The target was a putative pterin-4-alpha-carbinolamine dehydratase from Acidobacteriota: MNGALNQLERIKLSEQQIKERLLAHPGWCVCEGSLRKRFAFANFAESLDFVNRVGAAAEAADHHPDIKFGWGFAEFELTTHDRGGITDFDLYLAGKIDALAASR

The starting binder was a 124-residue nanobody (VHH): EVQLVESGGGVVQPGGSLRLSCAASGFTFSSYFMYWYRQAAGIERELIASIALSGSTHYADSVKGRFTISRDNSENTMYLQMNSLRAEDTGLYYCVKGLGAGGATIYGGAGFHWGQGTLVTVSS

The two are predicted to dock like this:
Amino acid sequence: MNGALNQLERIKLSEQQIKERLLAHPGWCVCEGSLRKRFAFANFAESLDFVNRVGAAAEAADHHPDIKFGWGFAEFELTTHDRGGITDFDLYLAGKIDALAASR
Amino acid sequence: EVQLVESGGGVVQPGGSLRLSCAASGFTFSSYFMYWYRQAAGIERELIASIALSGSTHYADSVKGRFTISRDNSENTMYLQMNSLRAEDTGLYYCVKGLGAGGATIYGGAGFHWGQGTLVTVSS
Repeated sequence: MNGALNQLERIKLSEQQIKERLLAHPGWCVCEGSLRKRFAFANFAESLDFVNRVGAAAEAADHHPDIKFGWGFAEFELTTHDRGGITDFDLYLAGKIDALAASR
Repeated sequence: EVQLVESGGGVVQPGGSLRLSCAASGFTFSSYFMYWYRQAAGIERELIASIALSGSTHYADSVKGRFTISRDNSENTMYLQMNSLRAEDTGLYYCVKGLGAGGATIYGGAGFHWGQGTLVTVSS
């Protein structure tokens, strides 16, 4: 967790801005004003471990996804509700989630 | 109501040791991930250690080899043994409840709960 978050503006991004940002975030889609991505795991223990790692990162950043998880899967939705859309804070956390997934 | 009460903080010289405790109540302790975070003045809070339901642990590189997280499910208590303390370990140490067994839909940060913290000061 770090100073990169301090450089971000909490401003709703345009559709074009989101499209440009998503070039660096493969597998994330824009669904009804949120970023969404689903991950697969071998079992429930791996899903729970991953969700907790993501949760810990979200707590450190004070920016949180909505999470659905269960046996063999975890799905994350990111949006900035008080801005009515996606901000760079959402993309920051999407990057953190991807990094955590790559290190498993 | 989830309650997390940290204790064991204090003033210690560099190279010294402290053991922090977190007494937990209001939930099935053995079914949840637990964490220690710390926050130094002017710095964002840092995840320093985690312990899973299984007892598996993870540590931040800054504390690996010096700190040991553990849990006693029969006493609903989590511990942090801190050895070879350095001035940079100074800060407020928080016990944090994570997510548990059973799967779910979690909105925002609803599953995480924070204690009030216990202060650790490492100074000569």

The site on the target included a helical stretch from Phe44 to Glu59, a loop carrying Asp62, His64 and Pro65, and a strand from Asp66 to Phe69. Numbering is sequential along each chain and follows no antibody scheme. Every structure and outcome here was computed rather than measured. Each variant was built on the best design so far, the incumbent, and compared with it. The first incumbent was the starting nanobody, which could not be placed reliably on the target.

In the G100Q+G102Y+G103D variant, predicted recognition of the target was poorer than in the incumbent. Three CDR3 glycines gained side chains, which would normally restrict a flexible loop, but no dependable binding mode emerged, so contacts could not explain the loss.

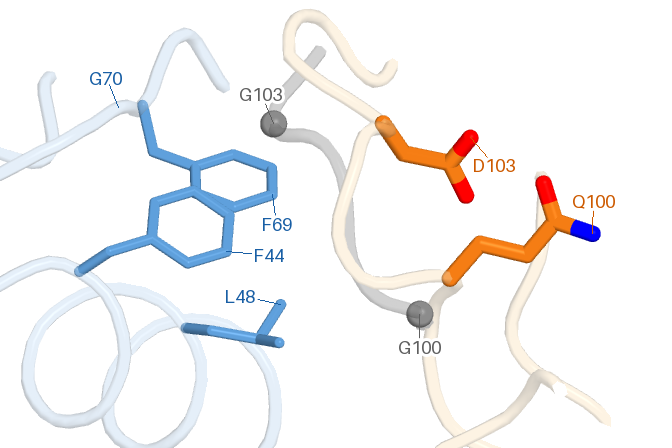
G103D and G100Q near target Phe44, Leu48 and Phe69, with old side chains in gray, new ones in orange and target residues in blue. Only one of the repeated predictions is pictured each time, with dashes for its possible hydrogen bonds; some don't hold up in repeat predictions, and the text doesn't count them.

In silico, the L99N variant's affinity declined relative to the incumbent. The swap replaced a hydrophobic CDR3 side chain with a polar amide of similar size. Position 99 may have preferred nonpolar chemistry, though neither design had a pose firm enough to show why.

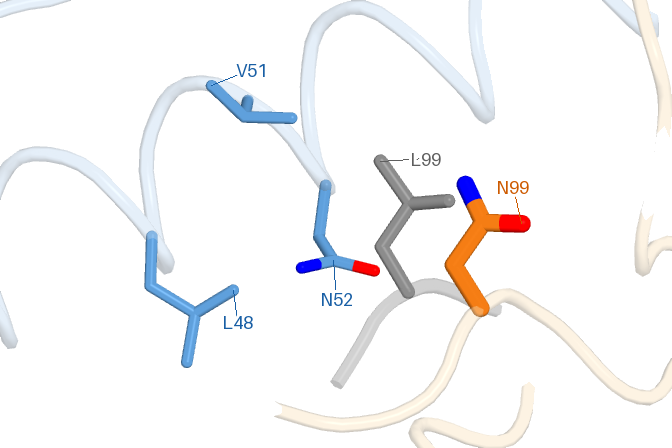
L99N with target Leu48, Val51 and Asn52.

Modelled binding after G100D+G102N+G109E was worse than the incumbent's. CDR3 traded three glycines for two acids and an amide. The binder still had no settled position, so the effects of added charge and lost flexibility could not be separated.

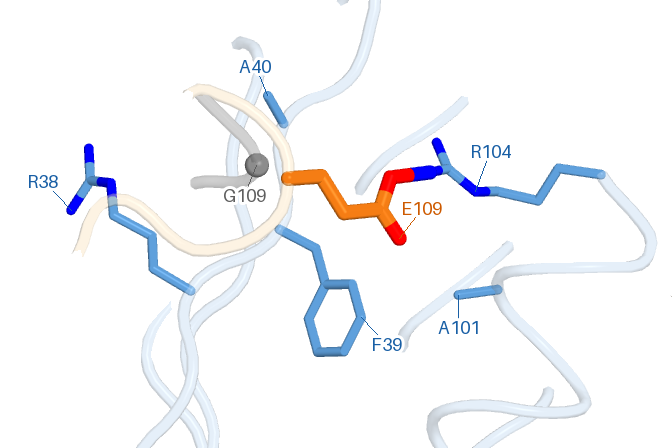
G109E near target Arg38, Phe39 and Arg104, with the old binder laid onto the new pose.

For F33V+L99H+G103L, the predicted call was reduced binding. CDR1 lost an aromatic ring at 33, while CDR3 became more polar at 99 and bulkier at 103. The placement stayed uncertain, and no single swap could be blamed.

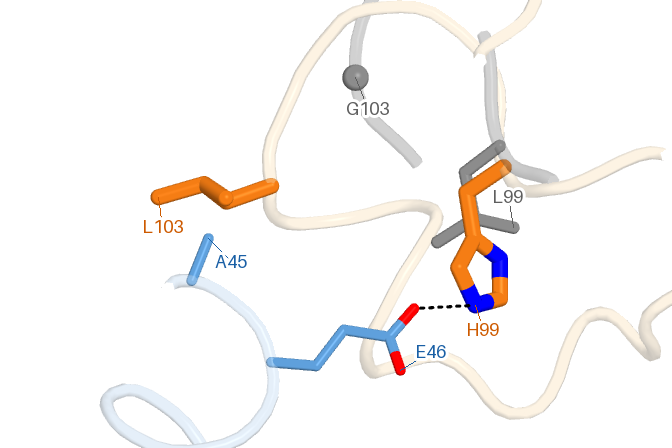
G103L and L99H near target Ala45 and Glu46, with the old binder superposed on the new pose.

With L99I+G103S made, binding was expected to improve, and this variant became the incumbent. The nanobody now had a well-defined pose. Its Ile99 rested against target Val51 and Phe69 and made a backbone hydrogen bond to Asn52, while its Ser103 also lay against Phe69. Isoleucine kept the hydrophobic character of leucine but branched closer to the backbone, and serine was less flexible than glycine. Either could have helped CDR3 settle on this nonpolar patch, so the credit belonged to the pair.

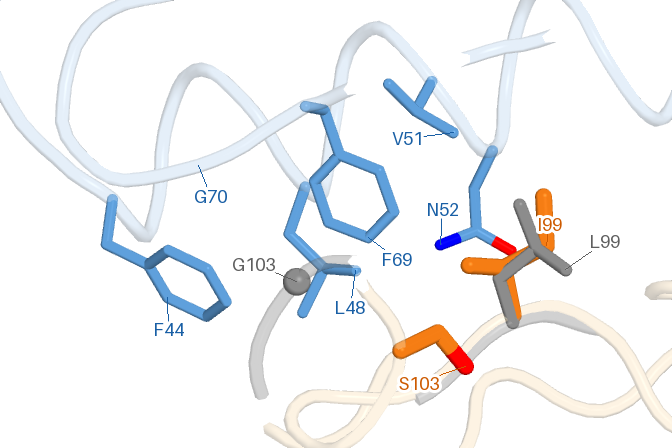
L99I and G103S among target Leu48, Val51, Asn52 and Phe69.

Carrying G100M+A104G+G109A, the modelled complex appeared far less stable than the incumbent, and the pose became unreliable. Binder Gly100 had grazed target Leu48 and Phe69, Ala104 had shared a backbone hydrogen bond with Phe69, and Gly109 had skimmed Glu59 and His64. That backbone bond needed no side chain, so crowding by methionine at 100 seemed a likelier cause, though it was not isolated.

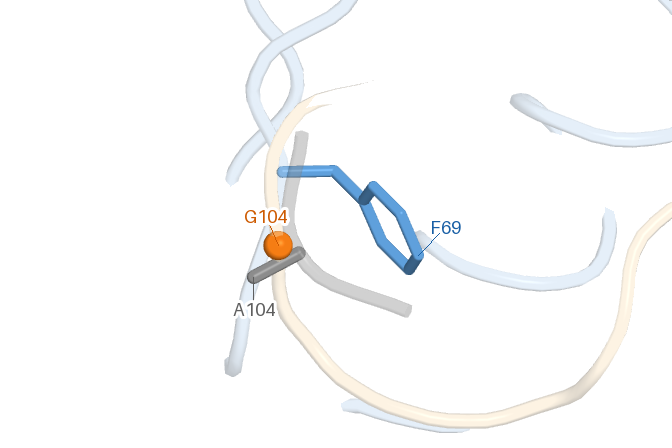
A104G beside target Phe69.

In the L53V+F112P variant, predicted recognition was far poorer, with no trustworthy pose. In the incumbent, CDR2 Leu53 had leaned on target Leu48, and CDR3 Phe112 had covered target Gly55, Ala56 and Glu59. Valine shortened the reach at 53, while proline removed the ring at 112 and constrained the backbone. Both contacts with the helix may have suffered.

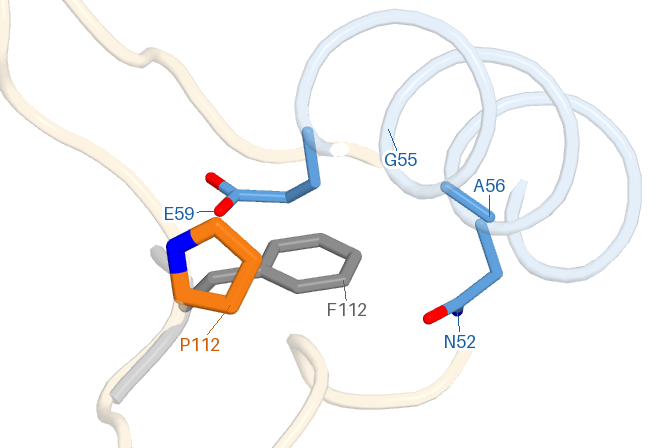
F112P by target Gly55, Ala56 and Glu59, with the variant laid onto the earlier pose.

The computed affinity of F33R+I99V+S103I fell far below the incumbent's, and the defined pose was lost. Binder Phe33 had lain across target Leu48, Asp49 and Asn52, while Ile99 and Ser103 had both met Phe69. Arginine might have paired with Asp49, but any such benefit was apparently outweighed when the ring was removed, position 99 trimmed and position 103 enlarged together.

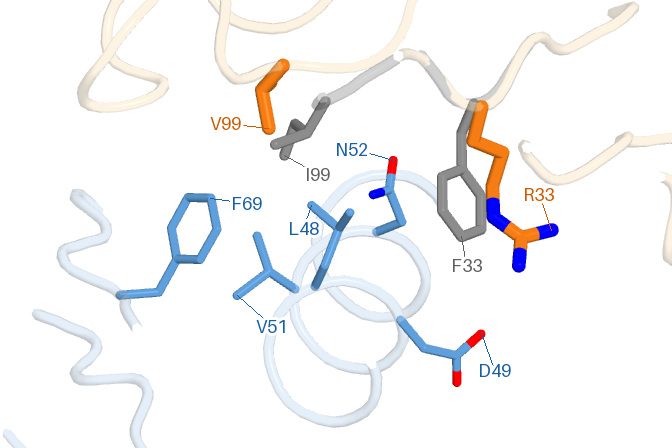
I99V and F33R overlaid on the earlier pose, with target Leu48, Asp49, Val51, Asn52 and Phe69.

Predicted binding after I99D was far worse than the incumbent's. This swap alone was enough to unsettle the pose. It put a carboxylate where isoleucine had nestled against target Val51 and Phe69. Those side chains could offer a charge nothing in exchange for the water it would shed, which probably explained the loss.

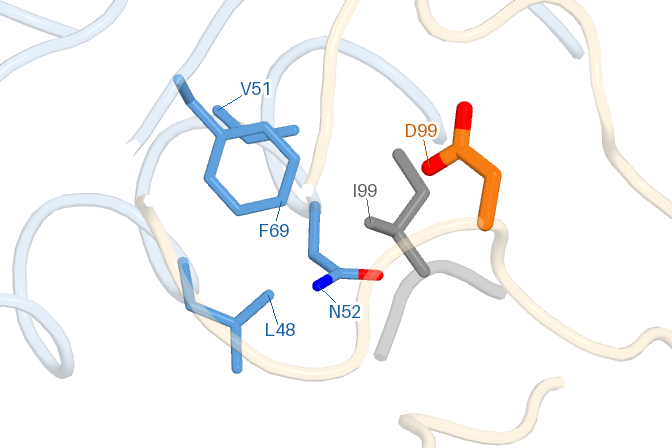
I99D overlaid on the earlier pose, with target Leu48, Val51, Asn52 and Phe69.

For T105K+F112R, the prediction was sharply reduced binding, without a reliable placement. Binder Thr105 had only brushed target Ile67 and Lys68, and a lysine there may have been repelled by Lys68. Arginine at 112 offered a charge complementary to target Glu59, but was probably a poor substitute for a flat ring over the small Gly55 and Ala56.

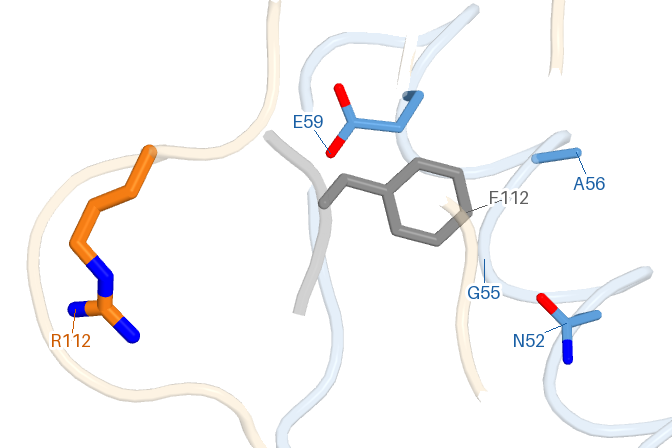
F112R placed in the earlier pose beside target Gly55, Ala56 and Glu59.

With T105V made, binding was expected to stay about the same, and the incumbent was kept. Valine replaced threonine's hydroxyl with a methyl and made the same light contact with target Ile67 and Lys68. The hydroxyl therefore seemed to contribute little.

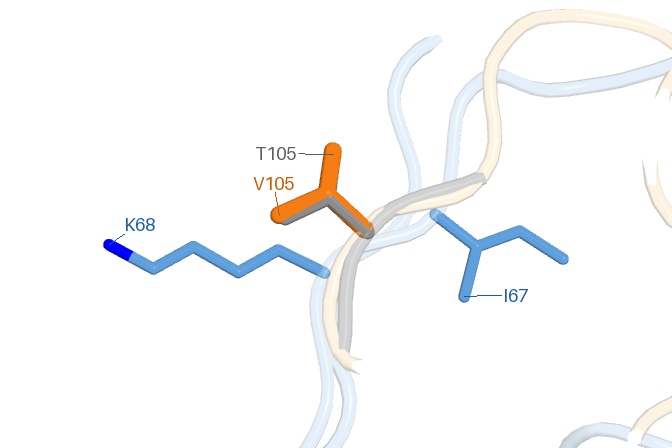
T105V next to target Ile67 and Lys68.

Carrying G100I+T105A, the complex was predicted to be far less stable, and its geometry became uncertain. Both original residues had made only glancing contacts. Binder Gly100 may have mattered for its small size or backbone freedom beside target Leu48 and Phe69, while alanine at 105 gave up the branching that favors an extended chain.

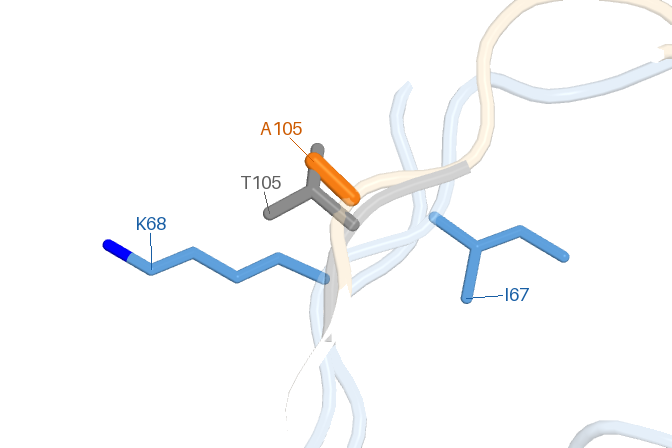
T105A next to target Ile67 and Lys68.

In the F33L+L53W+G98L variant, computed recognition was far poorer, and no clear pose remained. Binder Phe33 and Leu53 had both pressed on target Leu48, with Gly98 just reaching Asn52. All three replacements were hydrophobic, which suggested that this part of the helix also demanded a particular shape.

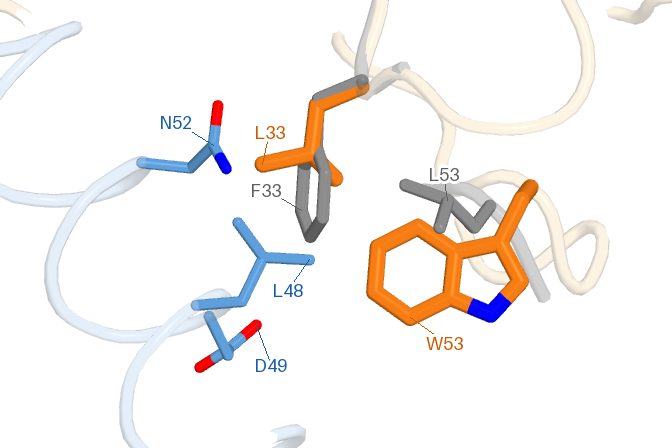
F33L and L53W superposed on the earlier pose, with target Leu48, Asp49 and Asn52.

In silico, the affinity of F33T+G100F+A104W declined steeply, and the binder could no longer be placed with confidence. The variant removed the CDR1 ring that had covered the target helix and added two large rings at CDR3 positions beside target Phe69. Aromatic stacking was conceivable there, but the bulk may instead have disturbed the backbone bond from 104 to Phe69.

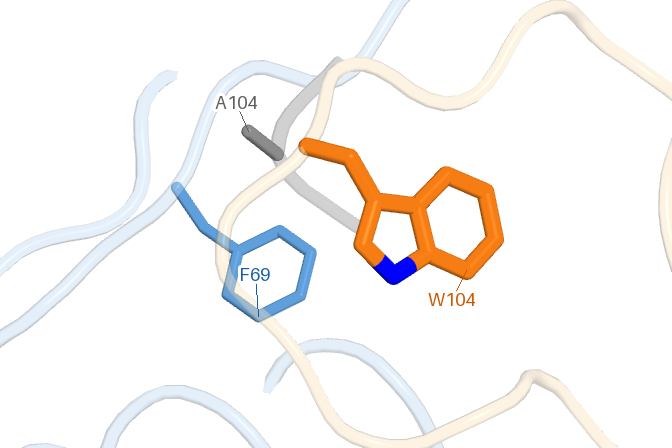
A104W beside target Phe69.

Modelled binding after S31N+S56R+A104G was better than the incumbent's, and all three swaps were carried forward. In CDR2, Ser56 had made no lasting contact, whereas the longer, positive Arg56 formed a salt bridge with target Asp49. Binder Gly104 kept the backbone bond to Phe69, and CDR1 position 31 had no steady partner before or after. The salt bridge was the most plausible source of the gain, although S56R was never tried alone.

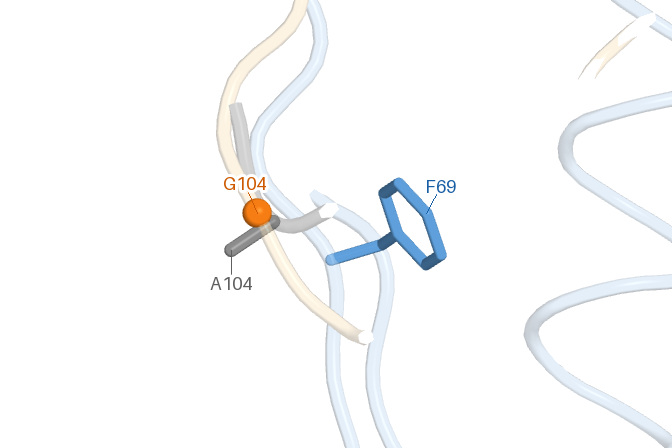
A104G with target Phe69.

For F33I+I106H, the predicted call was greatly reduced binding, with no dependable pose. Isoleucine lacked the broad face that binder Phe33 had presented to target Leu48, Asp49 and Asn52. Binder Ile106 had been hydrogen bonded, backbone to backbone, with target Ile67. Histidine could in principle make that bond too, but may have supported the strand-like shape less well.

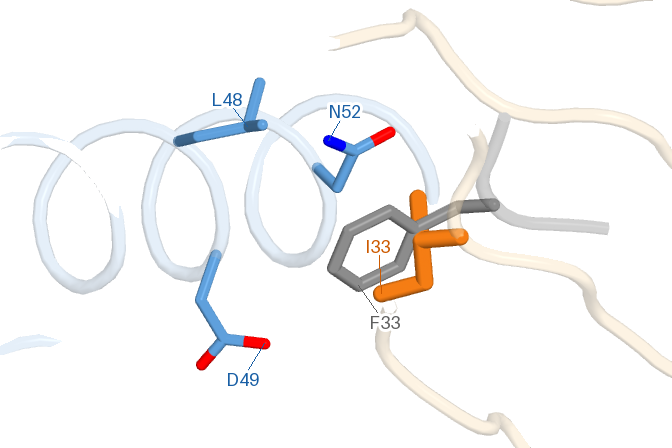
F33I with target Leu48, Asp49 and Asn52.

With G109R made, binding was expected to improve greatly, and the variant became the incumbent. Binder Gly109 had merely skimmed target Glu59 and His64, but Arg109 formed a salt bridge with Asp62 and lay against His64. Elsewhere, binder Ala101 gained contact with target Phe44. Binder Tyr35 lost its hydrogen bond to the Asn52 backbone and its contact with Ala56, and binder Tyr37 lost its bond to the Ala56 backbone. A long cation reaching the target's loop apparently more than paid for those losses.

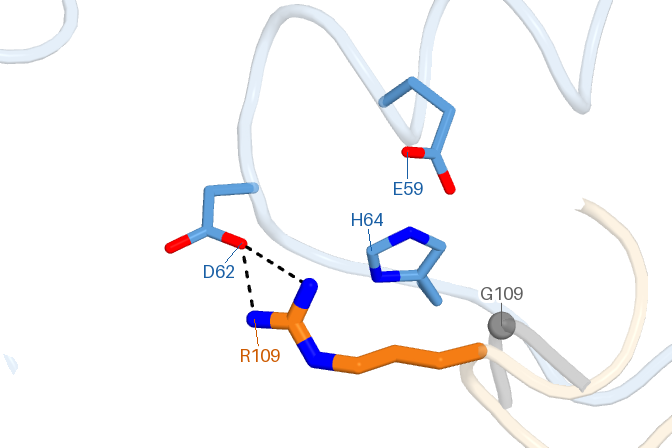
G109R with target Glu59, Asp62 and His64.

Carrying S103R+G108E, the computed complex appeared far less stable, and its pose was no longer reliable. Binder Gly108 had made a backbone hydrogen bond to target Asp66, so glutamate there may have set two negative charges side by side. Arginine at 103 may also have been too large for the spot serine had occupied against target Phe69.

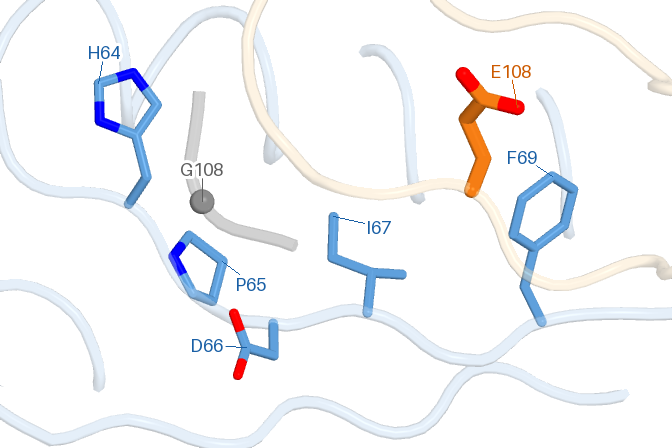
G108E laid onto the earlier pose, near target His64, Pro65, Asp66 and Ile67.

In the G102Y variant, predicted recognition was about equal to the incumbent's, and the swap was not kept. Binder Gly102 had no steady partner. Tyrosine made faint contact with target Phe44 and Phe69, but neighboring Ala101 lost its hold on Phe44, so the two changes may have cancelled out.

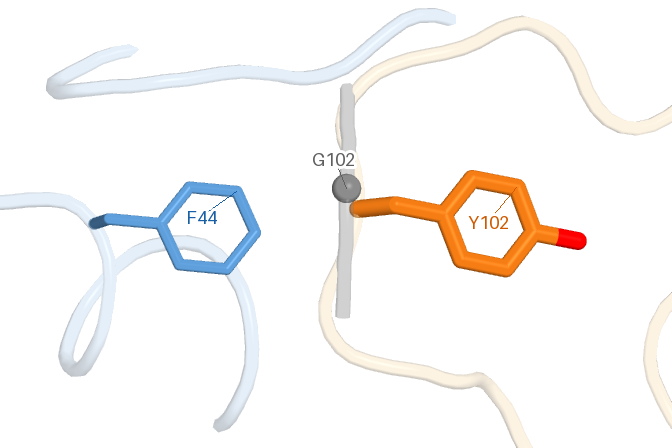
G102Y near target Phe44.

The best design overall carried S31N+S56R+L99I+G103S+A104G+G109R. It had a confidently modelled interface and was predicted to bind far better than the starting nanobody.

Its sequence was: EVQLVESGGGVVQPGGSLRLSCAASGFTFSNYFMYWYRQAAGIERELIASIALSGRTHYADSVKGRFTISRDNSENTMYLQMNSLRAEDTGLYYCVKGIGAGSGTIYGRAGFHWGQGTLVTVSS

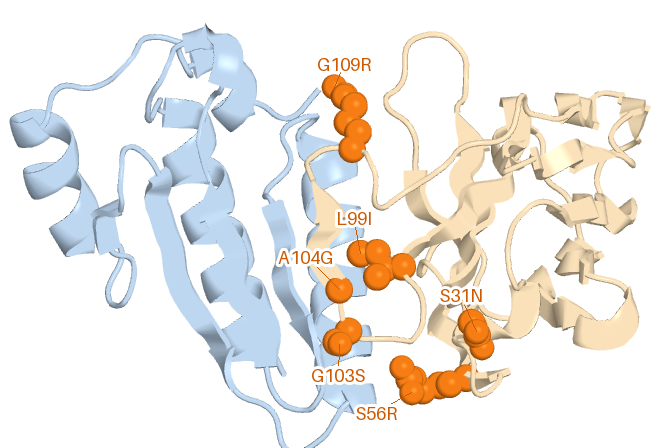
The whole final complex, with the target in pale blue, the binder in pale orange and side chains that differ from the start as orange spheres.

The predictions favored a closely fitted nonpolar center. Binder Ile99 sat on target Val51, Asn52 and Phe69, with the small Ala101 and Ser103 against Phe44 and Phe69 respectively. Along the target helix, binder Phe33 and Leu53 covered Leu48, and Phe112 lay over Gly55, Ala56 and Glu59. Hydrogen bonds ran from binder Tyr35 to Asn52 and from framework Trp114 to Glu59.

They also favored a CDR3 that followed the target strand. Binder Gly104, Ile106 and Gly108 used their backbones to bond with target Phe69, Ile67 and Asp66, while Thr105 and Tyr107 rested on Lys68 and Asp66. Valine served about as well at 105. Around this center, the preferred side chains were arginines within reach of target acids, at 56 for Asp49 and, most clearly, at 109 for Asp62.

The clearest thing to avoid, by these predictions, was an acid at binder position 99. Every variant that replaced Phe33, Leu53, Gly100 or Phe112 also fared worse, as did those with bulk at 103 or 104 or an acid at 108, although those swaps always came with others. Overall, the models favored keeping the rings on the helix, keeping residues small where CDR3 passed Phe69, and adding positive charge where it could reach an acid without displacing a well-fitted side chain.